# Shaping a nanobody interface against a bacterial hemoglobin

The target is hemoglobin from Bacteroidota: MTIQEINIVKRTWKLLRDVDPQLLGDVFYRRLFLTYPSVRPMFREPMTTQYHKFVDMLSLIVSRIDRPEEVMSEIAQLAQRHERYGVKPEHYPVVGETLLWTLEQGLGNQWNNDVKQAWEACYQTLVQAMLEKA

The starting nanobody, numbered sequentially along its chain, is: EVQLLESGGGEVQPGGSLRLSCAASGFLLGLSRMSWYRQAPGKQREWVSVIYMWGETKYAESVKGRFTISRDNAKNTLYLQMSSLRAEDTAVYYCAKTQFLFSGKPEDYWGQGTLVTVKP

Modelled complex:
């Protein structure tokens, strides 16, 4: 992941976060359950709570992506929760595709190949940290 | 493009010290799993040390207490401080970057290597 990719992720996330974070979470989970209905039983809490947790976790990761040591306890807790819910390494590509699709809908004309590549690199970095710490 | 360039190899007497460097380009070294490997003549490449993106380090048993992996994120450079060198440490030393793809499959990138010779 390059410094230019970090700057793109931080800039584009700020655009989405300032618009409507509840809508972002709703769009993400609706797409996820539509394309992978088998994962729906893994979510025990009310969906409005899940939308807040999704947005808050993503904001924390994006804000600290250049200093990953500052968020390793949160990343480790996220990895442990996924293991308890039966999430496997093969699920991460599905979540990544859903995330990229969601960002594309939210960013509209601000979405391009450079933005896509930056978010792919960001997600790959997160997944690697989760898998290696798990 | 990912590139790794090792330097700092040379000849040293037993008990001596050397510091290896690996200059990285095309990625941020501090957001990557970085490793040192070595290959002695006629042997398979073996793992020496790793530093994870969060700063944790691990070492092969044969080098514990003698070698120290470190990095300078501002210079995008990985280091291996070697001390109490022995003849069996003679090898070509390689810097490596490991990246996990979305599939979970690891992809490795290698430098060209730098030769360390410990003369008897």
């Amino acid at each position: 992941m390059t410094i230019q990719e970090i700057n793109i992720v931080k800039r584009t996330w700020k655009l989405l976060r300032d618009v409507d974070p509840q809508l972002l979470g709703d769009v993400f989970y609706r797409r996820l359950f539509l394309t992978y209905p088998s994962v729906r039983p893994m979510f025990r809490e009310p969906m409005t709570t899940q939308y807040h947790k999704f947005v808050d976790m993503l904001s924390l990761i994006v804000s600290r992506i250049d200093r990953p040591e500052e968020v390793m306890s949160e990343i480790a807790q996220l990895a442990q929760r996924h293991e308890r819910y039966g999430v496997k390494p093969e699920h991460y590509p599905v979540v990544g595709e859903t995330l990229l699709w969601t960002l594309e809908q939210g960013l509209g004309n601000q979405w391009n190949n450079d933005v896509k590549q930056a978010w792919e690199a960001c997600y790959q970095t997160l997944v690697q940290a989760m898998l290696e710490k798990a | 493009e990912v590139q790794l360039l090792e330097s700092g190899g040379g000849e040293v007497q037993p008990g001596g010290s050397l510091r290896l460097s690996c200059a990285a380009s095309g990625f941020l070294l501090g957001l990557s799993r970085m490793s040192w490997y070595r290959q002695a003549p006629g042997k398979q490449r073996e793992w020496v040390s790793v530093i994870y993106m969060w700063g944790e380090t691990k070492y092969a048993e044969s080098v514990k207490g003698r070698f120290t992996i470190s990095r300078d994120n501002a210079k995008n450079t990985l280091y291996l401080q070697m001390s109490s060198l022995r003849a069996e440490d003679t090898a070509v030393y390689y810097c490596a970057k490991t990246q996990f793809l979305f599939s979970g499959k690891p992809e490795d990138y290698w430098g060209q290597g730098t030769l360390v010779t410990v003369k008897p």

All structures and binding effects here are computed, and none has been tested experimentally.

## CDR1, CDR2 and the target's helices

Round 1 makes the CDR2 edit E56S, a large predicted loss. Binder E56 only grazes target K133, yet the serine variant has no reliable modeled placement. So slight a contact does not explain the result.

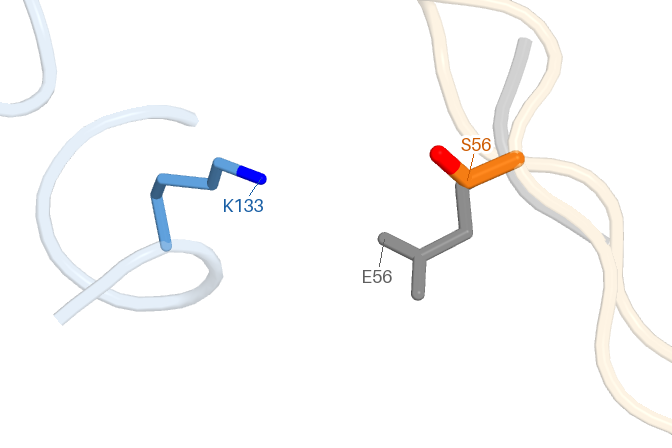
E56S overlaid on the earlier pose near target K133, with the old side chain gray, the new one orange and target residues blue. Only one of the repeated predictions is pictured each time, with dashes for its possible hydrogen bonds; the text follows the consensus of the predictions, so the two can differ.

Round 2 tries R33N in CDR1, which is predicted to diminish binding sharply. Binder R33 rests against target E132 and forms a salt bridge with it. Asparagine yields no dependable complex, perhaps because it lacks arginine's reach and positive charge.

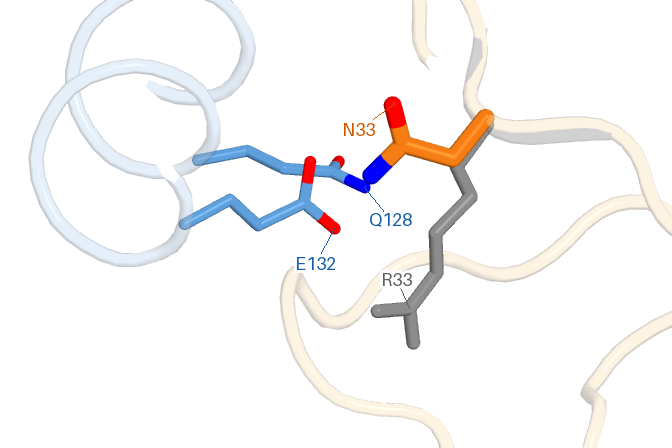
R33N overlaid on the earlier pose, with target Q128 and E132.

In round 3, M53E in CDR2 brings a large predicted loss. The methionine lies against target P68, T125 and A129, whereas the variant finds no convincing fit. A charge is probably costly to bury on this mostly nonpolar patch.

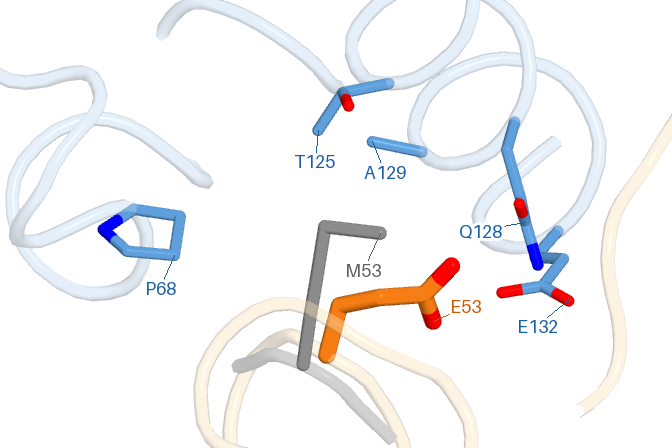
M53E overlaid on the earlier pose, among target P68, T125 and A129.

Round 4 pairs M53K with W54N, and predicted binding falls steeply. Binder W54 covers target M72, E132 and K133, beside the patch under M53, and the variant cannot be placed reliably. Losing adjacent hydrophobic side chains is a plausible cause, though their shares cannot be separated.

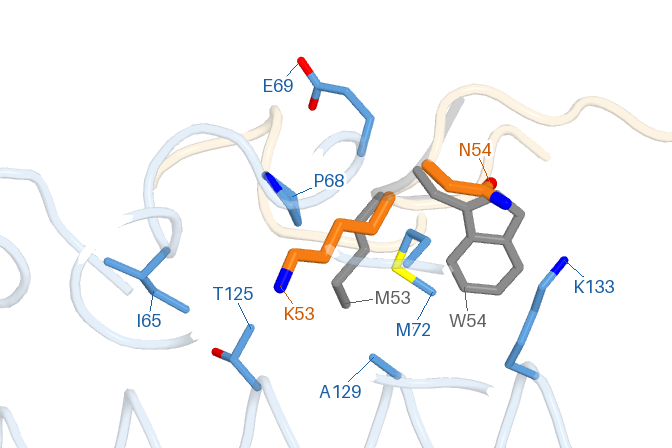
M53K and W54N overlaid on the earlier pose, with target P68, M72, A129 and K133.

Round 5 combines R33E with T98N in CDR3, for a large predicted loss. The working design has the R33 salt bridge to target E132 and a hydrogen bond from the T98 backbone to target Q128, while the variant has no trustworthy pose. Repulsion between the glutamates may contribute, but neither edit is tested alone.

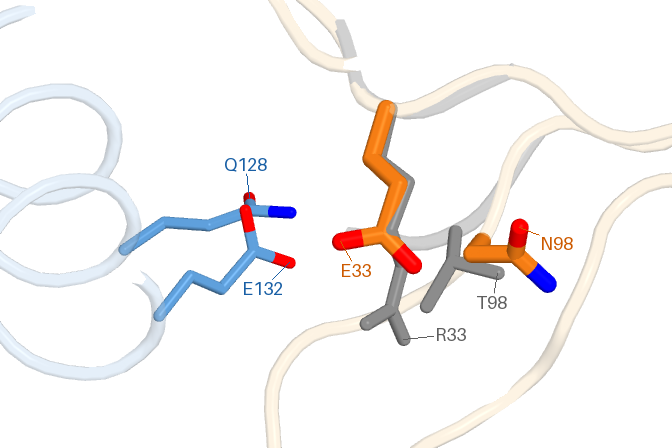
R33E and T98N overlaid on the earlier pose, with target Q128 and E132.

Round 6, L31A in CDR1, is predicted to diminish binding greatly. The leucine nestles against target I65 and P68, and with alanine no clear binding arrangement emerges. A methyl group is probably too short to reach this hydrophobic spot.

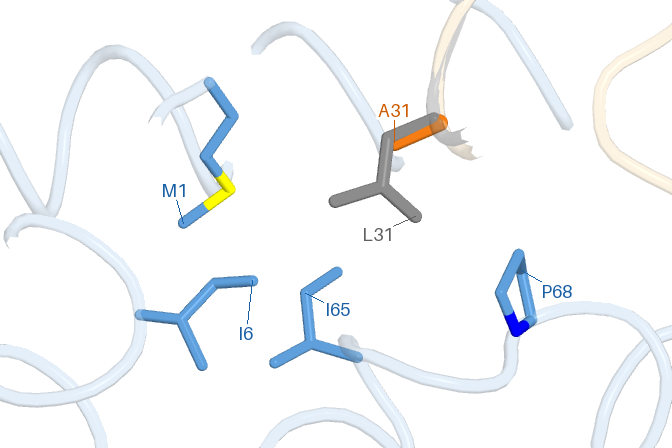
L31A overlaid on the earlier pose, near target I6, I65 and P68.

## CDR3 and the surface around target E132

Round 7 joins Y52R and F102D, with essentially no predicted change, so neither is kept. Binder R52 leans on target E132 as the tyrosine does, but D102 gives up phenylalanine's contacts with target L100, E120, Y123 and Q124. The pose shifts, parting binder R33 from target E132 and breaking binder L28's backbone bond to target M1. New contacts may compensate: L28 meets target I6 and D66, and binder G26 bonds backbone to backbone with target I3.

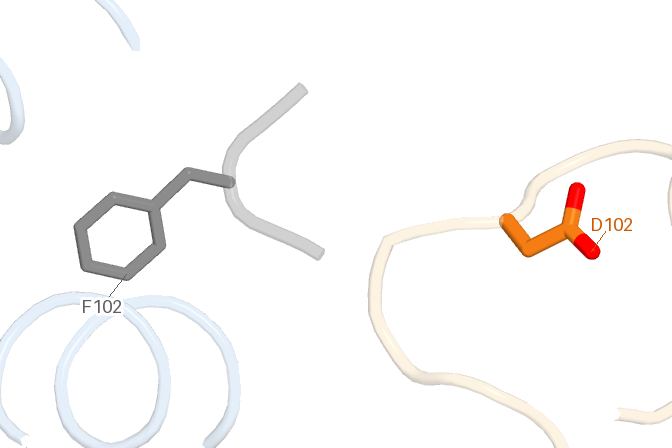
F102D with the old binder overlaid on the new pose and no target residue close enough to draw.

In round 8, R33K leaves predicted binding about level and is set aside. Lysine still touches target E132, without the salt bridge, while binder F100 gains contact with target V127 and the F102 backbone bonds to target Q124. Set beside R33N, this suggests that a long, positive side chain matters more than the bridge itself.

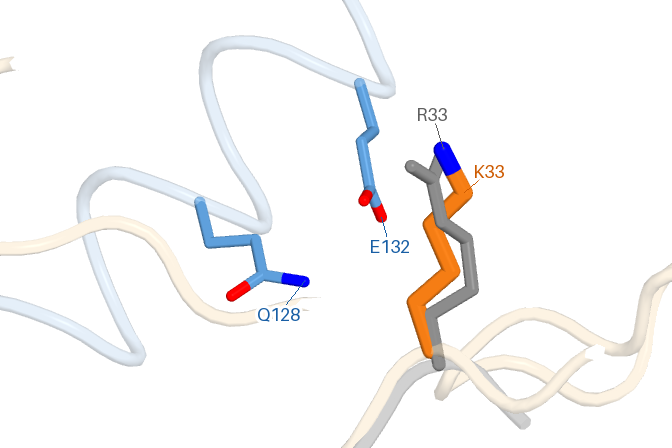
R33K beside target Q128 and E132.

Round 9 introduces L28P, M53F, F100K and K105R, together a large predicted loss. In the working design, L28 contacts target M1, T2 and I3, M53 covers its nonpolar patch, F100 engages target Q128, and K105 has no stable partner. The variant has no credible placement. Proline cannot donate a backbone hydrogen bond and may distort CDR1, but no single edit can be blamed.

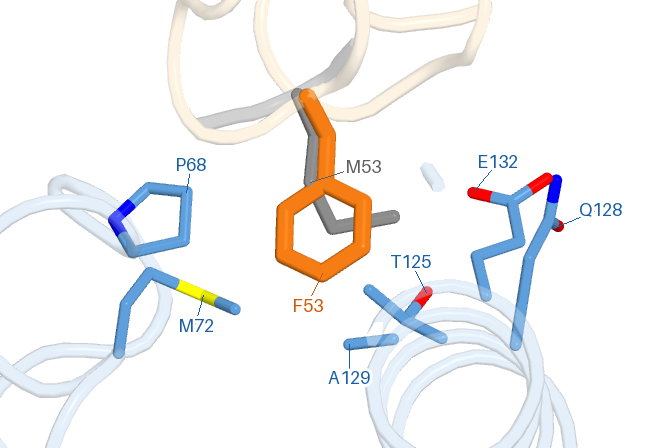
M53F overlaid on the earlier pose, with target P68, M72, T125 and A129.

Round 10 applies Y52N, E56S, F100L and E107V, which are predicted to boost binding greatly, and all enter the working design. Binder N52 keeps the contact with target E132, binder L100 merely brushes target Q128, and S56 and V107 make no lasting contact. As in round 7, binder G26 bonds to target I3, and L28 trades its bond to target M1 for contacts with target I6 and D66. Binder M53 leaves target P68, and R33 retains only its salt bridge.

These contacts do not single out a cause. Notice that E56S, so costly alone, is tolerated here: an edit's effect can depend on its company.

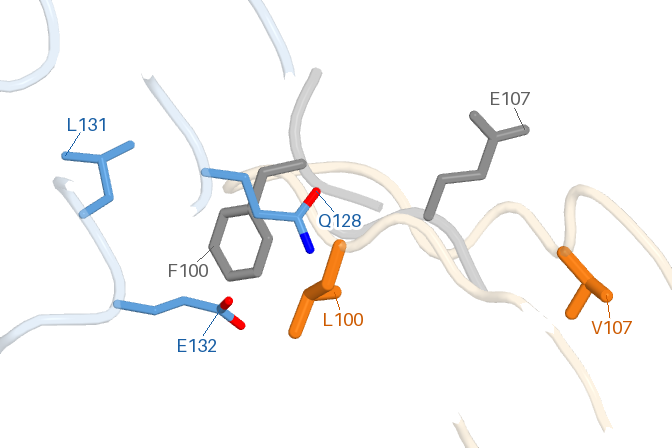
F100L and E107V, with target Q128, L131 and E132.

## The patches around target P68 and Q128

Round 11 makes L31Y, R33N, M53S and L100Y, and the predicted loss is large. Beforehand, binder L31 touches target I65, P68 and M72, M53 touches target M72, Q128 and A129, R33 pairs with target E132, and binder L100 skims target Q128. Afterward, no pose is dependable. Crowding at binder position 31 or lost reach at 33 and 53 could each contribute.

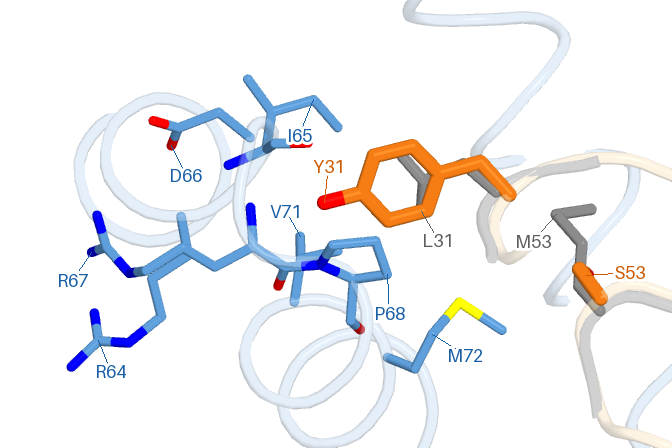
L31Y and M53S overlaid on the earlier pose, with target I65, P68, V71 and M72.

Round 12 brings L28Y and D108L, a predicted gain, and both are carried forward. Binder Y28 touches the same target residues as leucine, I3, I6, D66 and P68, while position 108 remains without a steady partner. The backbones of binder M53 and L100 gain hydrogen bonds to target E132 and Q128, respectively. The broader ring may cover its patch better, although its effect is not isolated.

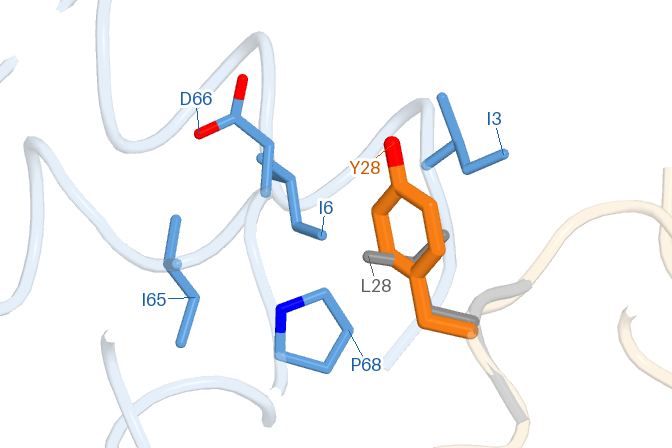
L28Y among target I3, I6, D66 and P68.

In round 13, Y28I, R33K, M53F and P106L are predicted to diminish binding, so the working design stands. Binder I28 keeps tyrosine's partners, K33 replaces the salt bridge with glancing contacts, and position 106 stays out of contact. F53 reaches target V71 and I75 but leaves Q128. Binder N73 and L101 gain hydrogen bonds to target E69 and Q124, respectively, while binder L31 loses target M72 and binder L100 loses its Q128 bond and E132 contact. The new interactions apparently fail to repay those lost.

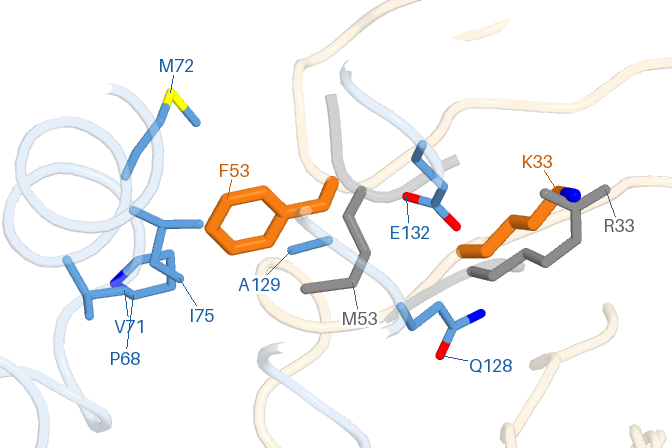
M53F and R33K, with target V71, M72, I75, Q128 and E132.

Round 14 tests L100W alone in CDR3, a predicted gain that joins the working design. Leucine touches target Q128 and E132 and bonds to Q128 through its backbone, whereas tryptophan lies across target Q124 and Q128. Binder F102 gains contacts with target G96, L100 and E120, while R33 loses its salt bridge. The gain belongs to this edit, plausibly because the large ring spans a helical turn and helps seat the loop.

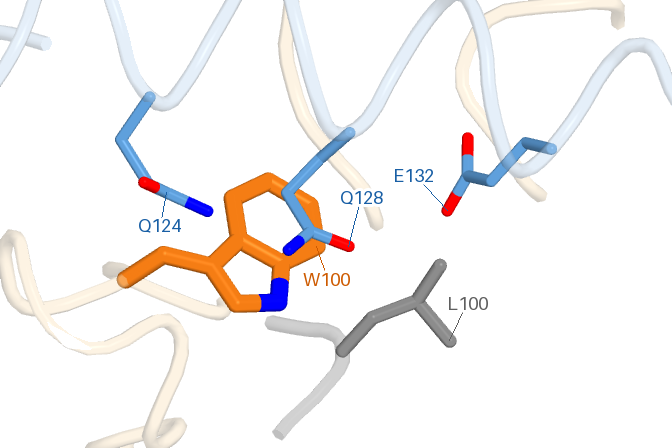
L100W with the old binder overlaid on the new pose, beside target Q124, Q128 and E132.

Round 15 combines G26E, Y28V, R33Y and F102H, which are predicted to diminish binding sharply. Binder E26 preserves the backbone bond to target I3, and Y33 gains a hydrogen bond to target E132, though M53 loses its own. V28 bonds to target M1 but retains only P68 of its former partners. H102 keeps target E120 and bonds to Q124, abandoning target G96, E97 and L100. Reduced packing by both CDR1 and CDR3 may outweigh the added bonds.

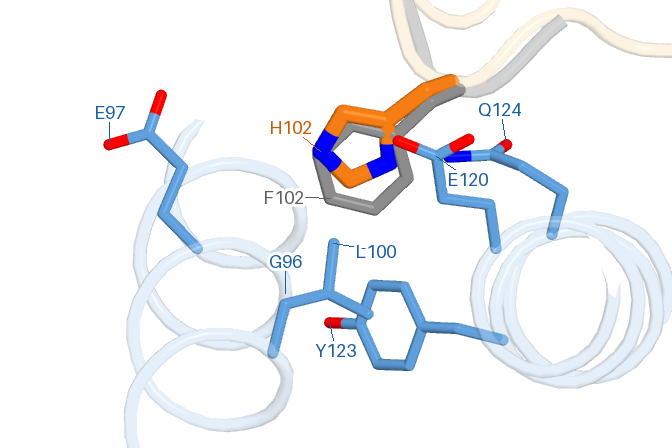
F102H with target G96, E97, L100, E120 and Q124.

Round 16 tries Y28I, M53F, W100L and L101T, for a large predicted loss. Binder I28 loses target I3, binder L100 loses target Q124, and position 101 still only grazes Q124. F53 exchanges target Q128 and the E132 bond for P68, V71 and I75, while binder L31 loses target M72. The R33 salt bridge returns and F102 adds target Y123 and Q124, without rescuing the variant. Undoing round 14 probably accounts for part of the loss.

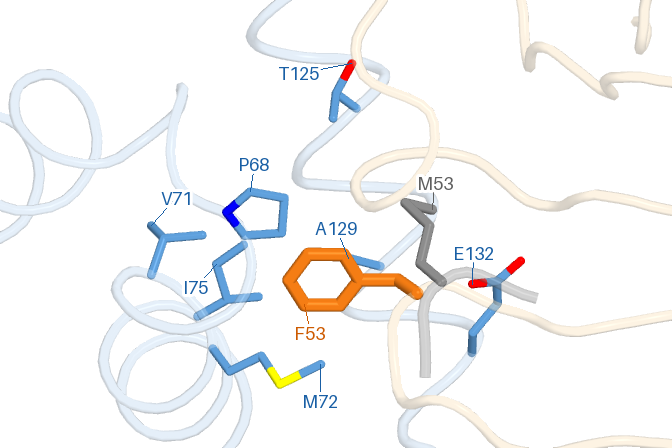
M53F among target P68, V71, M72, I75 and A129.

## The whole interface

The best design overall comes from round 14, a large predicted gain over the start. It carries L28Y, Y52N, E56S, F100W, E107V and D108L.

Its sequence is: EVQLLESGGGEVQPGGSLRLSCAASGFYLGLSRMSWYRQAPGKQREWVSVINMWGSTKYAESVKGRFTISRDNAKNTLYLQMSSLRAEDTAVYYCAKTQWLFSGKPVLYWGQGTLVTVKP

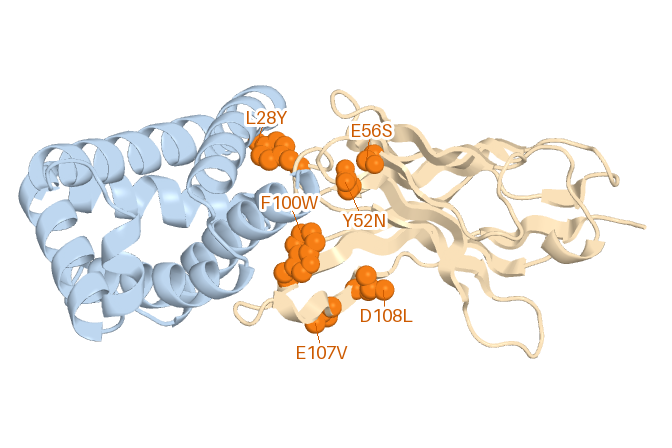
The final complex, with the target pale blue, the binder pale orange and side chains that differ from the start as orange spheres.

The predictions favor substantial hydrophobic or aromatic side chains in all three binder loops. In CDR1, Y28 covers target I3, I6, D66 and P68, and L31 meets target I65, P68 and M72, alongside the G26 backbone bond to target I3. In CDR2, flexible M53 and aromatic W54 gather around target M72 and A129. In CDR3, W100 spans target Q124 and Q128, while F102 reaches target G96, E97, L100 and E120. At binder position 33, arginine or lysine appears suitable, though a salt bridge is dispensable.

The predictions argue against shrinking binder L31, placing a charge at 53, or putting asparagine at 33. Phenylalanine at 53, asparagine at 54, glutamate at 33, and proline, valine or isoleucine at 28 also merit caution, although they appear only in combined edits. Overall, the models seem to favor broad packing over any one hydrogen bond or salt bridge.